Mutating a minibinder against a bacterial DUF7768 domain

The target is a bacterial DUF7768 domain-containing protein.

Target sequence: MEQLKVVYVAHPLRGNVQENIKRVTTICKDIADEGKVIPLSPIHAFGFMSAEGDQTQVMQYCLNLLNRANELWVFGNWRWSEGCRMEVDYALQNNIPIRYVE

Starting binder sequence: NEEEEEEEEEMRELKEYIKSMKKFYKSAAKLFKDNPLISAVYSDLHEDLAEFYDEVDENDDISFEDAEEKLRDILDDAFDKSREVIKEMRQ

Modelled complex:
């Protein structure tokens, strides 16, 4: 059985939340259709967690999930996304390969 | 009128955004405790955002445009600092 790499899909969420969710869903579908890697989206994985109150736990979950992935792929206008910036910093610190997708 | 109501709503949303960012970076500093240099950048950013939130909240004379520009400057400066720290670590 072929072993596929797991790719953590980092995408901005804050701002136009509905449009951002649609964009990252399309991205994940396109990745899955190519069949070369496993897309792992924290937006879809943790959508059941409350957006209210202290976000430390969901942030901790995201970084721990990223640490288990083989690569980080970064989409969208990530430089203005606090979540994406934190994930990029973590990946650089921990030598997780990063792909910046335009 | 509707234009004044829209600007007041934009300012309220901006204040909530600054408050949210302030809380985010307080948490991020804790999560990065094993890298003191990056944790310090996040902690400093939290303090800068807290001070800026108070300034915007207490001063009715700040326009939405000026507040948004200052927020971007604060965030861009911190982004440059975090990239500088990471570059030095990788040398």
């Amino acid at each position: 059985m072929e072993q596929l790499k797991v790719v953590y899909v980092a995408h901005p969420l804050r701002g136009n939340v509905q449009e951002n969710i649609k964009r990252v869903t399309t991205i994940c579908k396109d990745i899955a259709d190519e069949g070369k890697v496993i897309p792992l989206s924290p937006i879809h994985a943790f959508g059941f967690m409350s957006a209210e109150g202290d976000q430390t736990q969901v942030m901790q979950y995201c970084l721990n999930l990223l640490n288990r992935a083989n690569e980080l792929w970064v989409f969208g206008n990530w430089r203005w996304s606090e979540g994406c910036r934190m994930e990029v910093d973590y990946a650089l610190q921990n030598n997780i390969p990063i792909r910046y997708v335009e | 009128n509707e234009e004044e109501e829209e600007e007041e709503e934009e300012m309220r949303e901006l204040k909530e955004y600054i408050k949210s960012m302030k809380k985010f970076y307080k948490s991020a500093a804790k999560l990065f405790k094993d890298n003191p240099l990056i944790s310090a950048v996040y902690s400093d950013l939290h303090e800068d955002l807290a001070e800026f939130y108070d300034e915007v909240d207490e001063n009715d004379d700040i326009s939405f445009e000026d507040a948004e520009e200052k927020l971007r400057d604060i965030l861009d400066d911190a982004f440059d600092k975090s990239r500088e720290v990471i570059k030095e670590m990788r040398q």

All structures and binding effects described here are computed predictions, and none has been measured.

L31F is likely a large setback. In the binder's first helix, L31 nestles against the target's T56, M59, Q60 and L63. Phenylalanine keeps only Q60 and L63, and the binder's nearby F24 and S27 also lose packing contacts. The rigid ring seems to fit poorly in this setting, so the starting binder remains the working design.

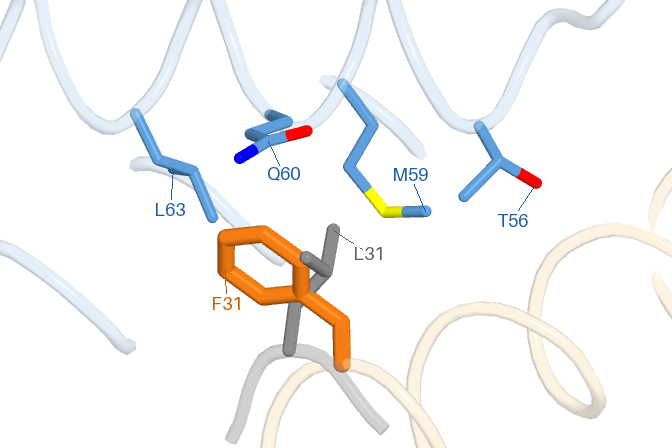
L31F beside the target's T56, M59, Q60 and L63, with the old side chain gray, the new one orange and target residues blue. Throughout, dashed lines are the polar contacts of just the one model drawn; a bond that most other predictions lack is treated as absent in the text.

Predicted binding after R90K is on par with that of the working design. Near the end of the binder's third helix, arginine hydrogen-bonds to the backbone of the target's L92. Lysine, also long and positive, keeps that bond and adds one to the target's N95 without evident benefit. R90 stays.

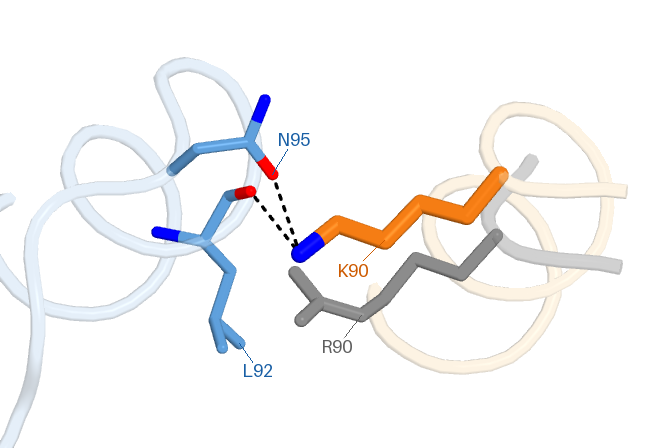
R90K with the target's L92 and N95.

Against the target, the R90G variant is expected to perform about as well as the working design. Glycine has no side chain and makes no lasting target contact, which suggests that the bond to the target's L92 is dispensable. The mutation is not kept.

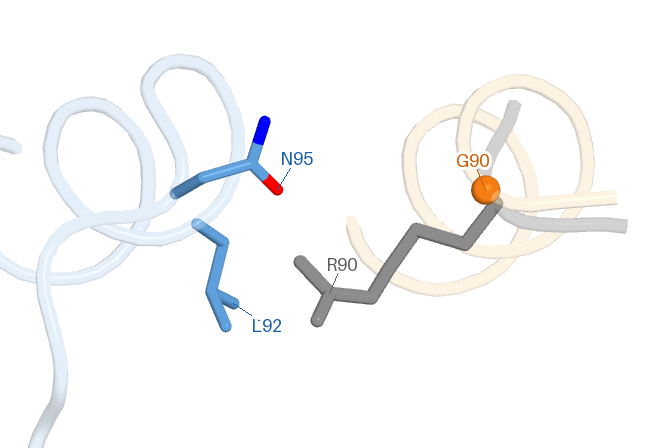
R90G with the target's L92 and N95.

For L31F + N35K + A78S, the predicted call is better. The binder's F31 now lies against the target's T56, M59 and Q60, while K35, in a binder loop, gives up asparagine's hydrogen bond to the target's Q93. In the third helix, A78 only grazes the target's R85, whereas serine hydrogen-bonds to it through both backbone and side chain. Elsewhere, the binder's Y17 and E68 gain contacts with the target's W80.

The serine is a plausible contributor, but no variant isolates it. Since L31F alone does badly, its effect apparently depends on, or is outweighed by, its companions. All three mutations enter the working design.

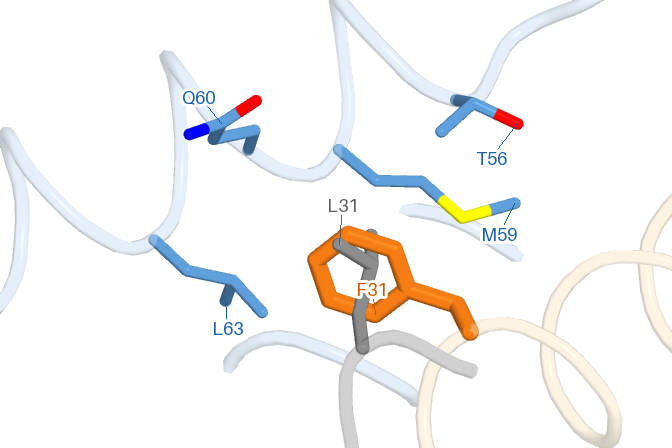
L31F, from the combined variant, with the target's T56, M59, Q60 and L63.

Y42V is likely a major step backward. From the binder's second helix, tyrosine extends its hydroxyl to hydrogen-bond with the target's D89. Valine is short, has no side-chain donor and only brushes the target's M86 and D89. The binder's F32, F79 and I86 lose contacts too, so tyrosine may help seat a wider area. Y42 stays.

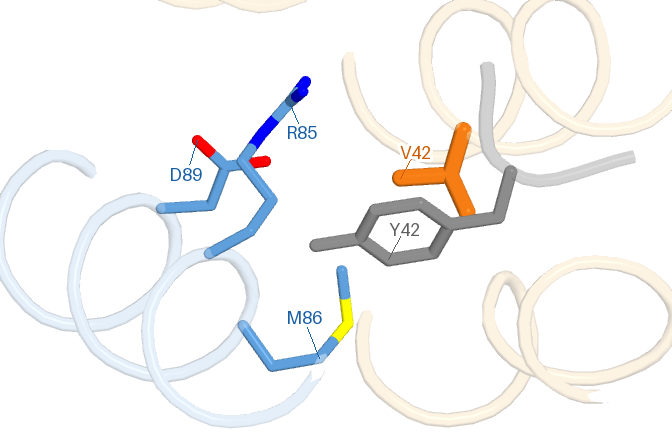
Y42V with the target's R85, M86 and D89.

With K70Q, modelled binding matches that of the working design. Neither lysine nor glutamine at this third-helix position makes a sustained contact with the target, which probably explains why removing the charge matters so little. K70 is retained.

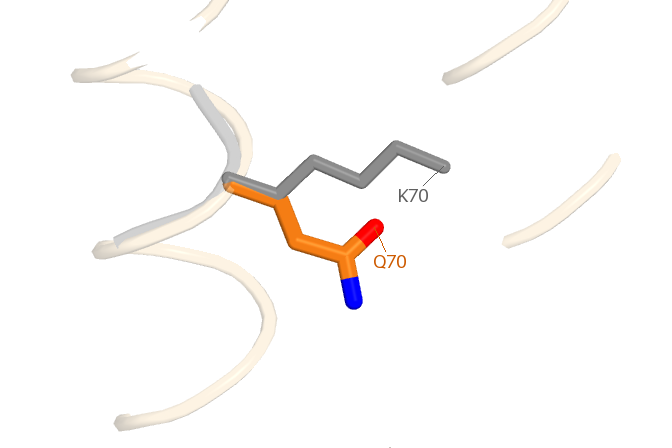
K70Q, with no target residue near enough to be drawn.

The L14R + F31Q + E68L variant is predicted to perform far worse than the working design. It cannot be placed reliably on the target, so there are no new contacts to read. Beforehand, the binder's L14 and E68 lie near or against the target's W80, and F31 covers the target's T56, M59 and Q60. Making two hydrophobic positions polar could be costly, but the blame cannot be divided among the mutations. None is kept.

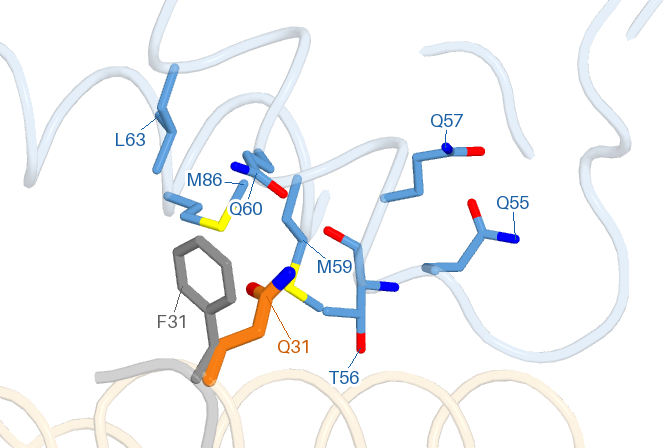
F31Q, with the variant laid onto the earlier design's pose, beside the target's Q55, T56, Q57, M59, Q60, L63 and M86.

For F24M + A28Q + E68Q, the computed call is no difference. In the first helix, F24 rests against the target's M59, E82 and M86; methionine keeps E82 and trades the others for Q55. The binder's Q28 reaches further than alanine, touching the target's M86 and hydrogen-bonding to the backbone of its E82, while the binder's Q68 largely lets go of the target's W80. Gains and losses may cancel, and the working design is unchanged.

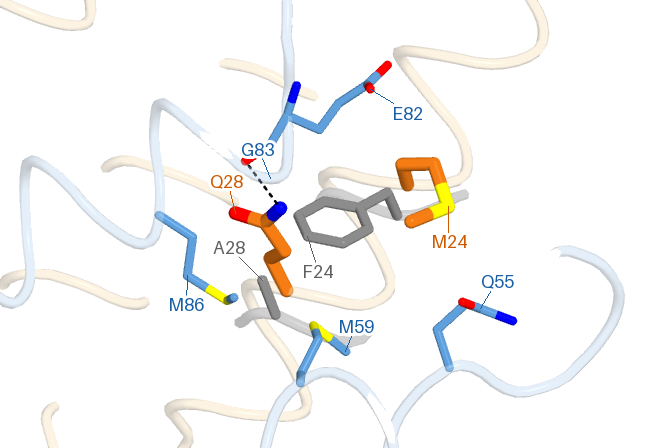
F24M and A28Q with the target's Q55, M59, E82, G83 and M86.

Y17N is likely an improvement. This first-helix tyrosine leans on the target's R14 and hydrogen-bonds to the backbone of the target's W80. Asparagine instead hydrogen-bonds to R14, while the binder's S20 switches from bonding with that arginine to resting against it. A compact amide, whose oxygen can accept a bond from arginine, may suit this loop residue better than a bulky ring. Y17N joins the working design.

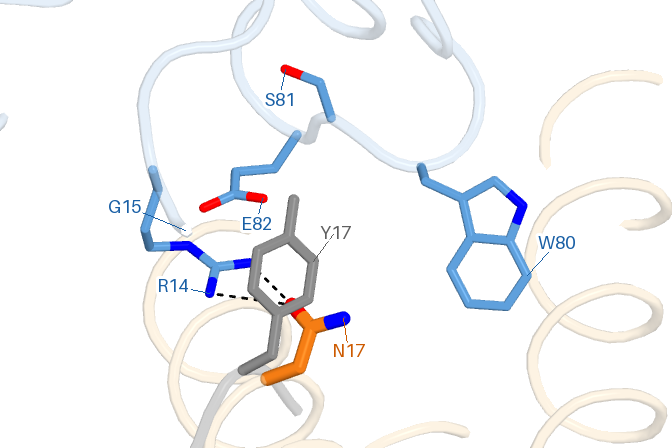
Y17N with the target's R14, G15, W80, S81 and E82.

After S20N, binding is expected to stay level with that of the working design. One helical turn from the binder's N17, serine and asparagine both sit against the target's R14. The extra amide finds no new partner, and S20 remains.

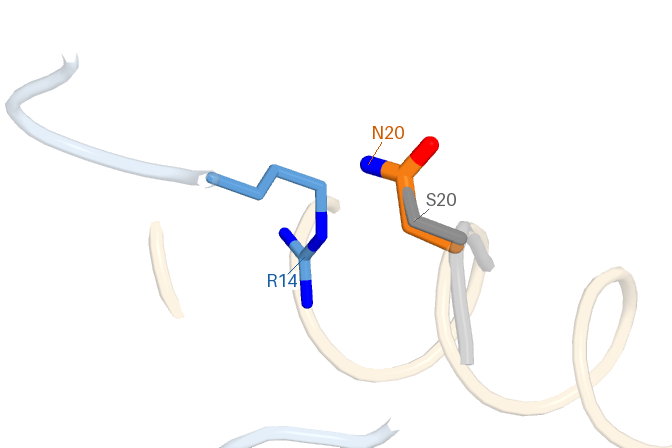
S20N with the target's R14.

Against the target, the E68K variant performs on par with the working design in the prediction. Glutamate and lysine at this third-helix position both lie against the target's W80. Since reversing the charge changes little, the contact probably uses the carbon stretch that both side chains have. E68 is kept.

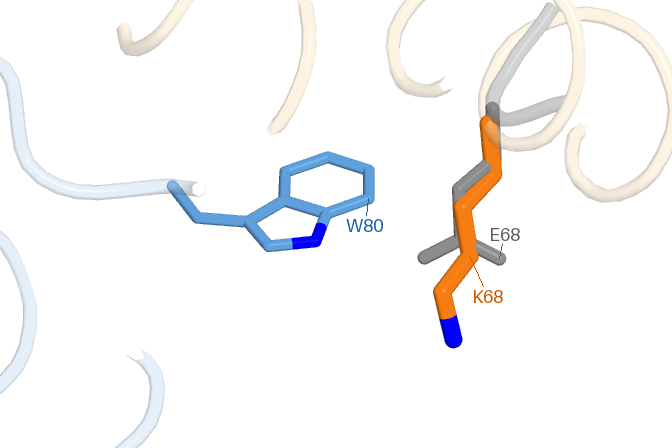
E68K with the target's W80.

For Y42E, the predicted call is much worse. The modelling finds no dependable arrangement for the complex, so any explanation rests on chemistry. Glutamate removes both the ring and the hydroxyl that bonds to the target's D89, and it would bring a negative charge toward that acidic residue. Tyrosine stays.

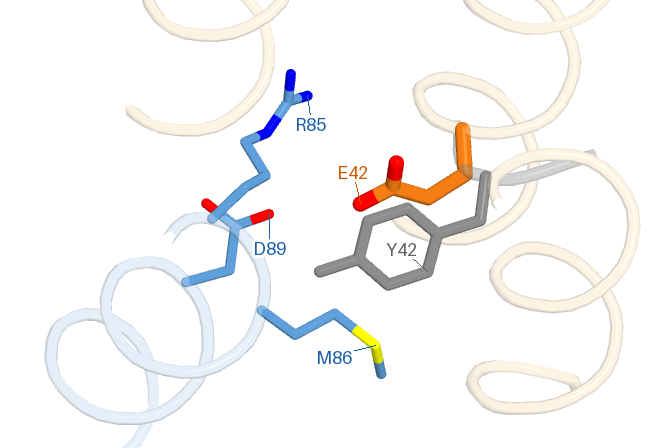
Y42E with the target's R85, M86 and D89.

R72K is likely a wash. In the third helix, arginine lies along the target's W80, and lysine does the same. Exchanging one long, positive side chain for another preserves the local chemistry, and the mutation is not adopted.

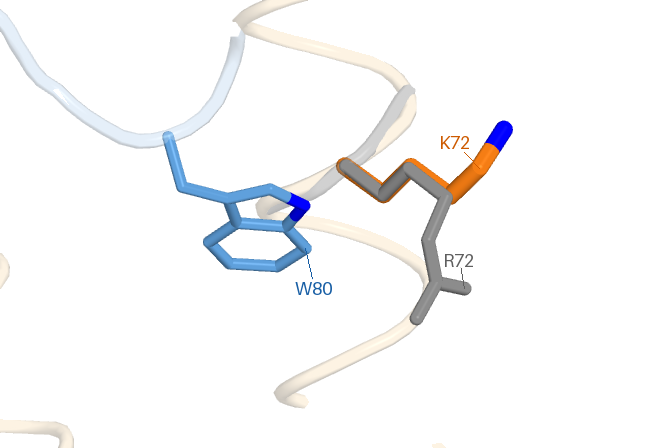
R72K with the target's W80.

Computed binding after L71K is worse than that of the working design. The neighbouring binder residue, L71, presses against the target's W80, but lysine makes no stable target contact. The binder's M21 also loses W80, and its N17 loses the bond to the target's R14. A charge here probably disturbs the hydrophobic cluster around the tryptophan, so L71 stays.

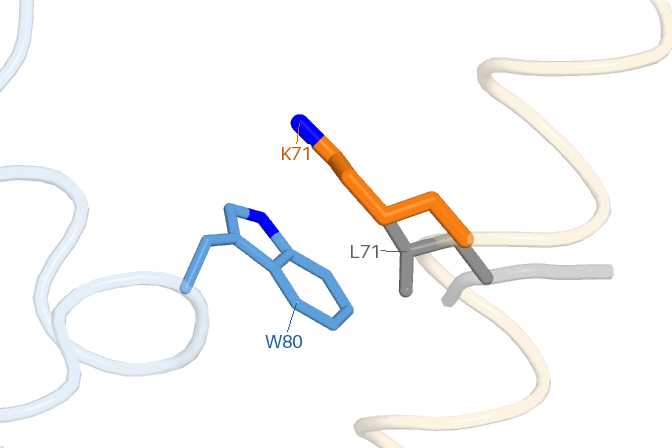
L71K with the target's W80.

The Y42H variant is expected to fall far short of the working design. Histidine still hydrogen-bonds to the target's D89 and even touches its M86, yet the binder's S20, F24 and I86 lose packing contacts. A bond to D89 is therefore apparently not enough. Taken with valine and glutamate, this suggests that tyrosine's size and reach help position the surrounding interface. Y42 is retained.

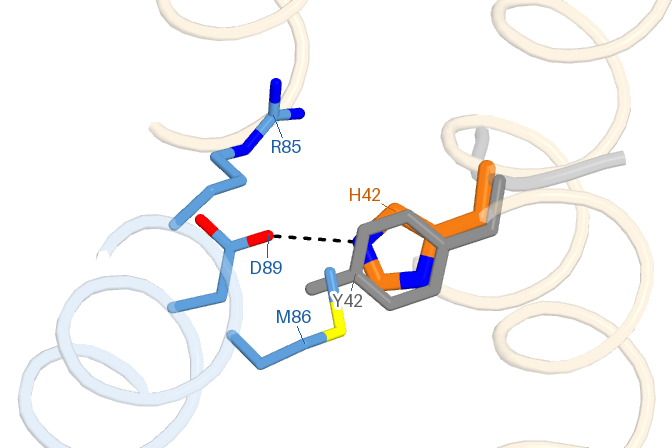
Y42H with the target's R85, M86 and D89.

For N17W, the modelled call is worse. Tryptophan lies against the target's R14 and W80, but asparagine's hydrogen bond to R14 is gone, and the binder's M21 loses touch with W80. Both large aromatics tried here trail asparagine, which supports a preference for a small polar group. N17 stays.

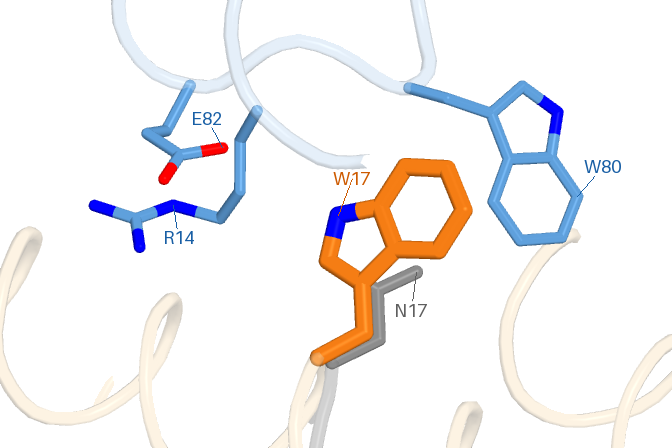
N17W with the target's R14, W80 and E82.

R83Q is likely neutral. Arginine at this third-helix position only skims the target's L92, and so does glutamine. With so little contact to lose, the charge appears unimportant, and the working design keeps R83.

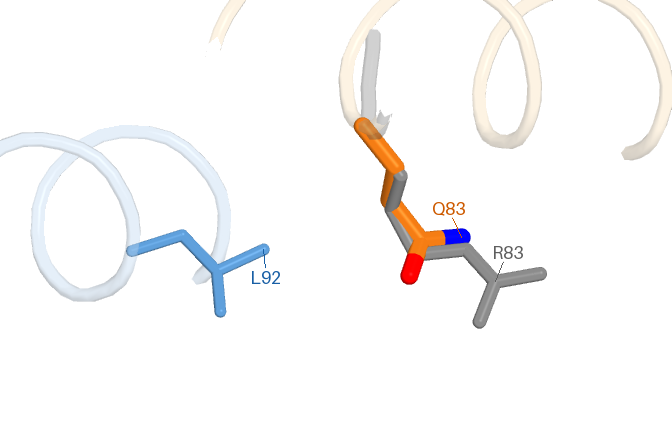
R83Q with the target's L92.

Predicted binding after R72D is better than that of the working design. Where arginine simply rests on the target's W80, aspartate hydrogen-bonds to it and forms a salt bridge with the target's R79. The binder's L14 also settles against W80. Lysine here makes no difference, so the gain plausibly comes from offering an opposite charge to R79. R72D is carried forward.

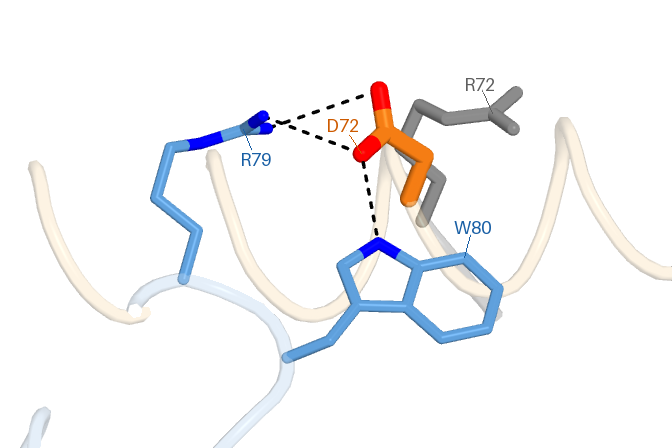
R72D with the target's R79 and W80.

Against the target, the E68F variant is predicted to do about as well as the working design. Phenylalanine contacts the target's W80, just as glutamate and lysine do. An aromatic partner for the tryptophan brings no evident advantage at this position, and E68 stays.

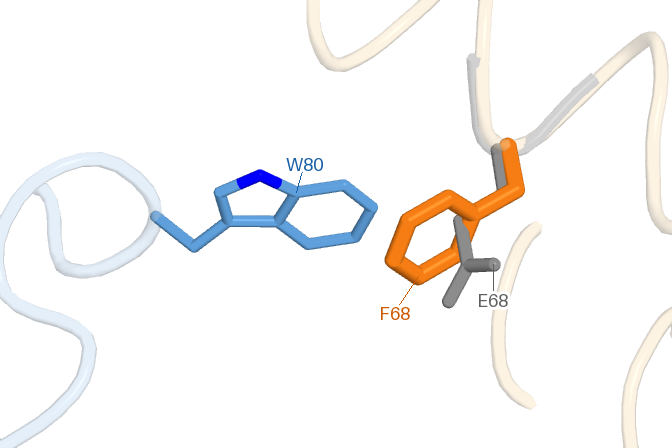
E68F with the target's W80.

The best design overall carries Y17N + L31F + N35K + R72D + A78S. It is predicted to bind far better than the starting binder, and its interface is modelled with confidence.

Final binder sequence: NEEEEEEEEEMRELKENIKSMKKFYKSAAKFFKDKPLISAVYSDLHEDLAEFYDEVDENDDISFEDAEEKLDDILDDSFDKSREVIKEMRQ

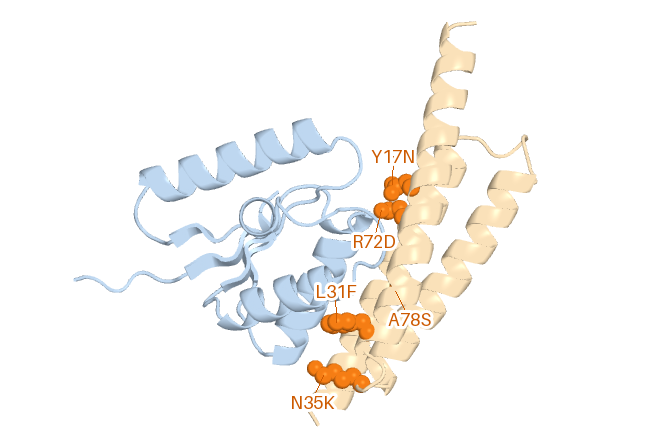
The whole final complex, with the target pale blue, the binder pale orange and the side chains that differ from the start as orange spheres.

The predictions favor a binder that surrounds the target's W80 with hydrophobic side chains and places well-matched polar groups at the nearby charges. The binder's L14, M21, L71 and L75 supply the hydrophobic surface. Tyrosine at binder position 42, facing the target's D89, is strongly preferred over every replacement tried. An aspartate at 72 suits the target's R79, which also pairs with the binder's D76, and a compact asparagine at 17 suits the target's R14.

In the final model, the binder's S78 and S82 hydrogen-bond to the target's R85. Its F24, F31 and F32 cover the patch around the target's M59, L63 and M86, while its F79 and I86 meet the target's L92. None of these is shown to help on its own, and F31 is favored only when introduced with K35 and S78.

The predictions argue against valine, glutamate or histidine at binder position 42, lysine at 71 and large rings at 17. Positions 20, 68, 70, 83 and 90 tolerate the single mutations tried, and an extra contact alone is no promise of better predicted binding.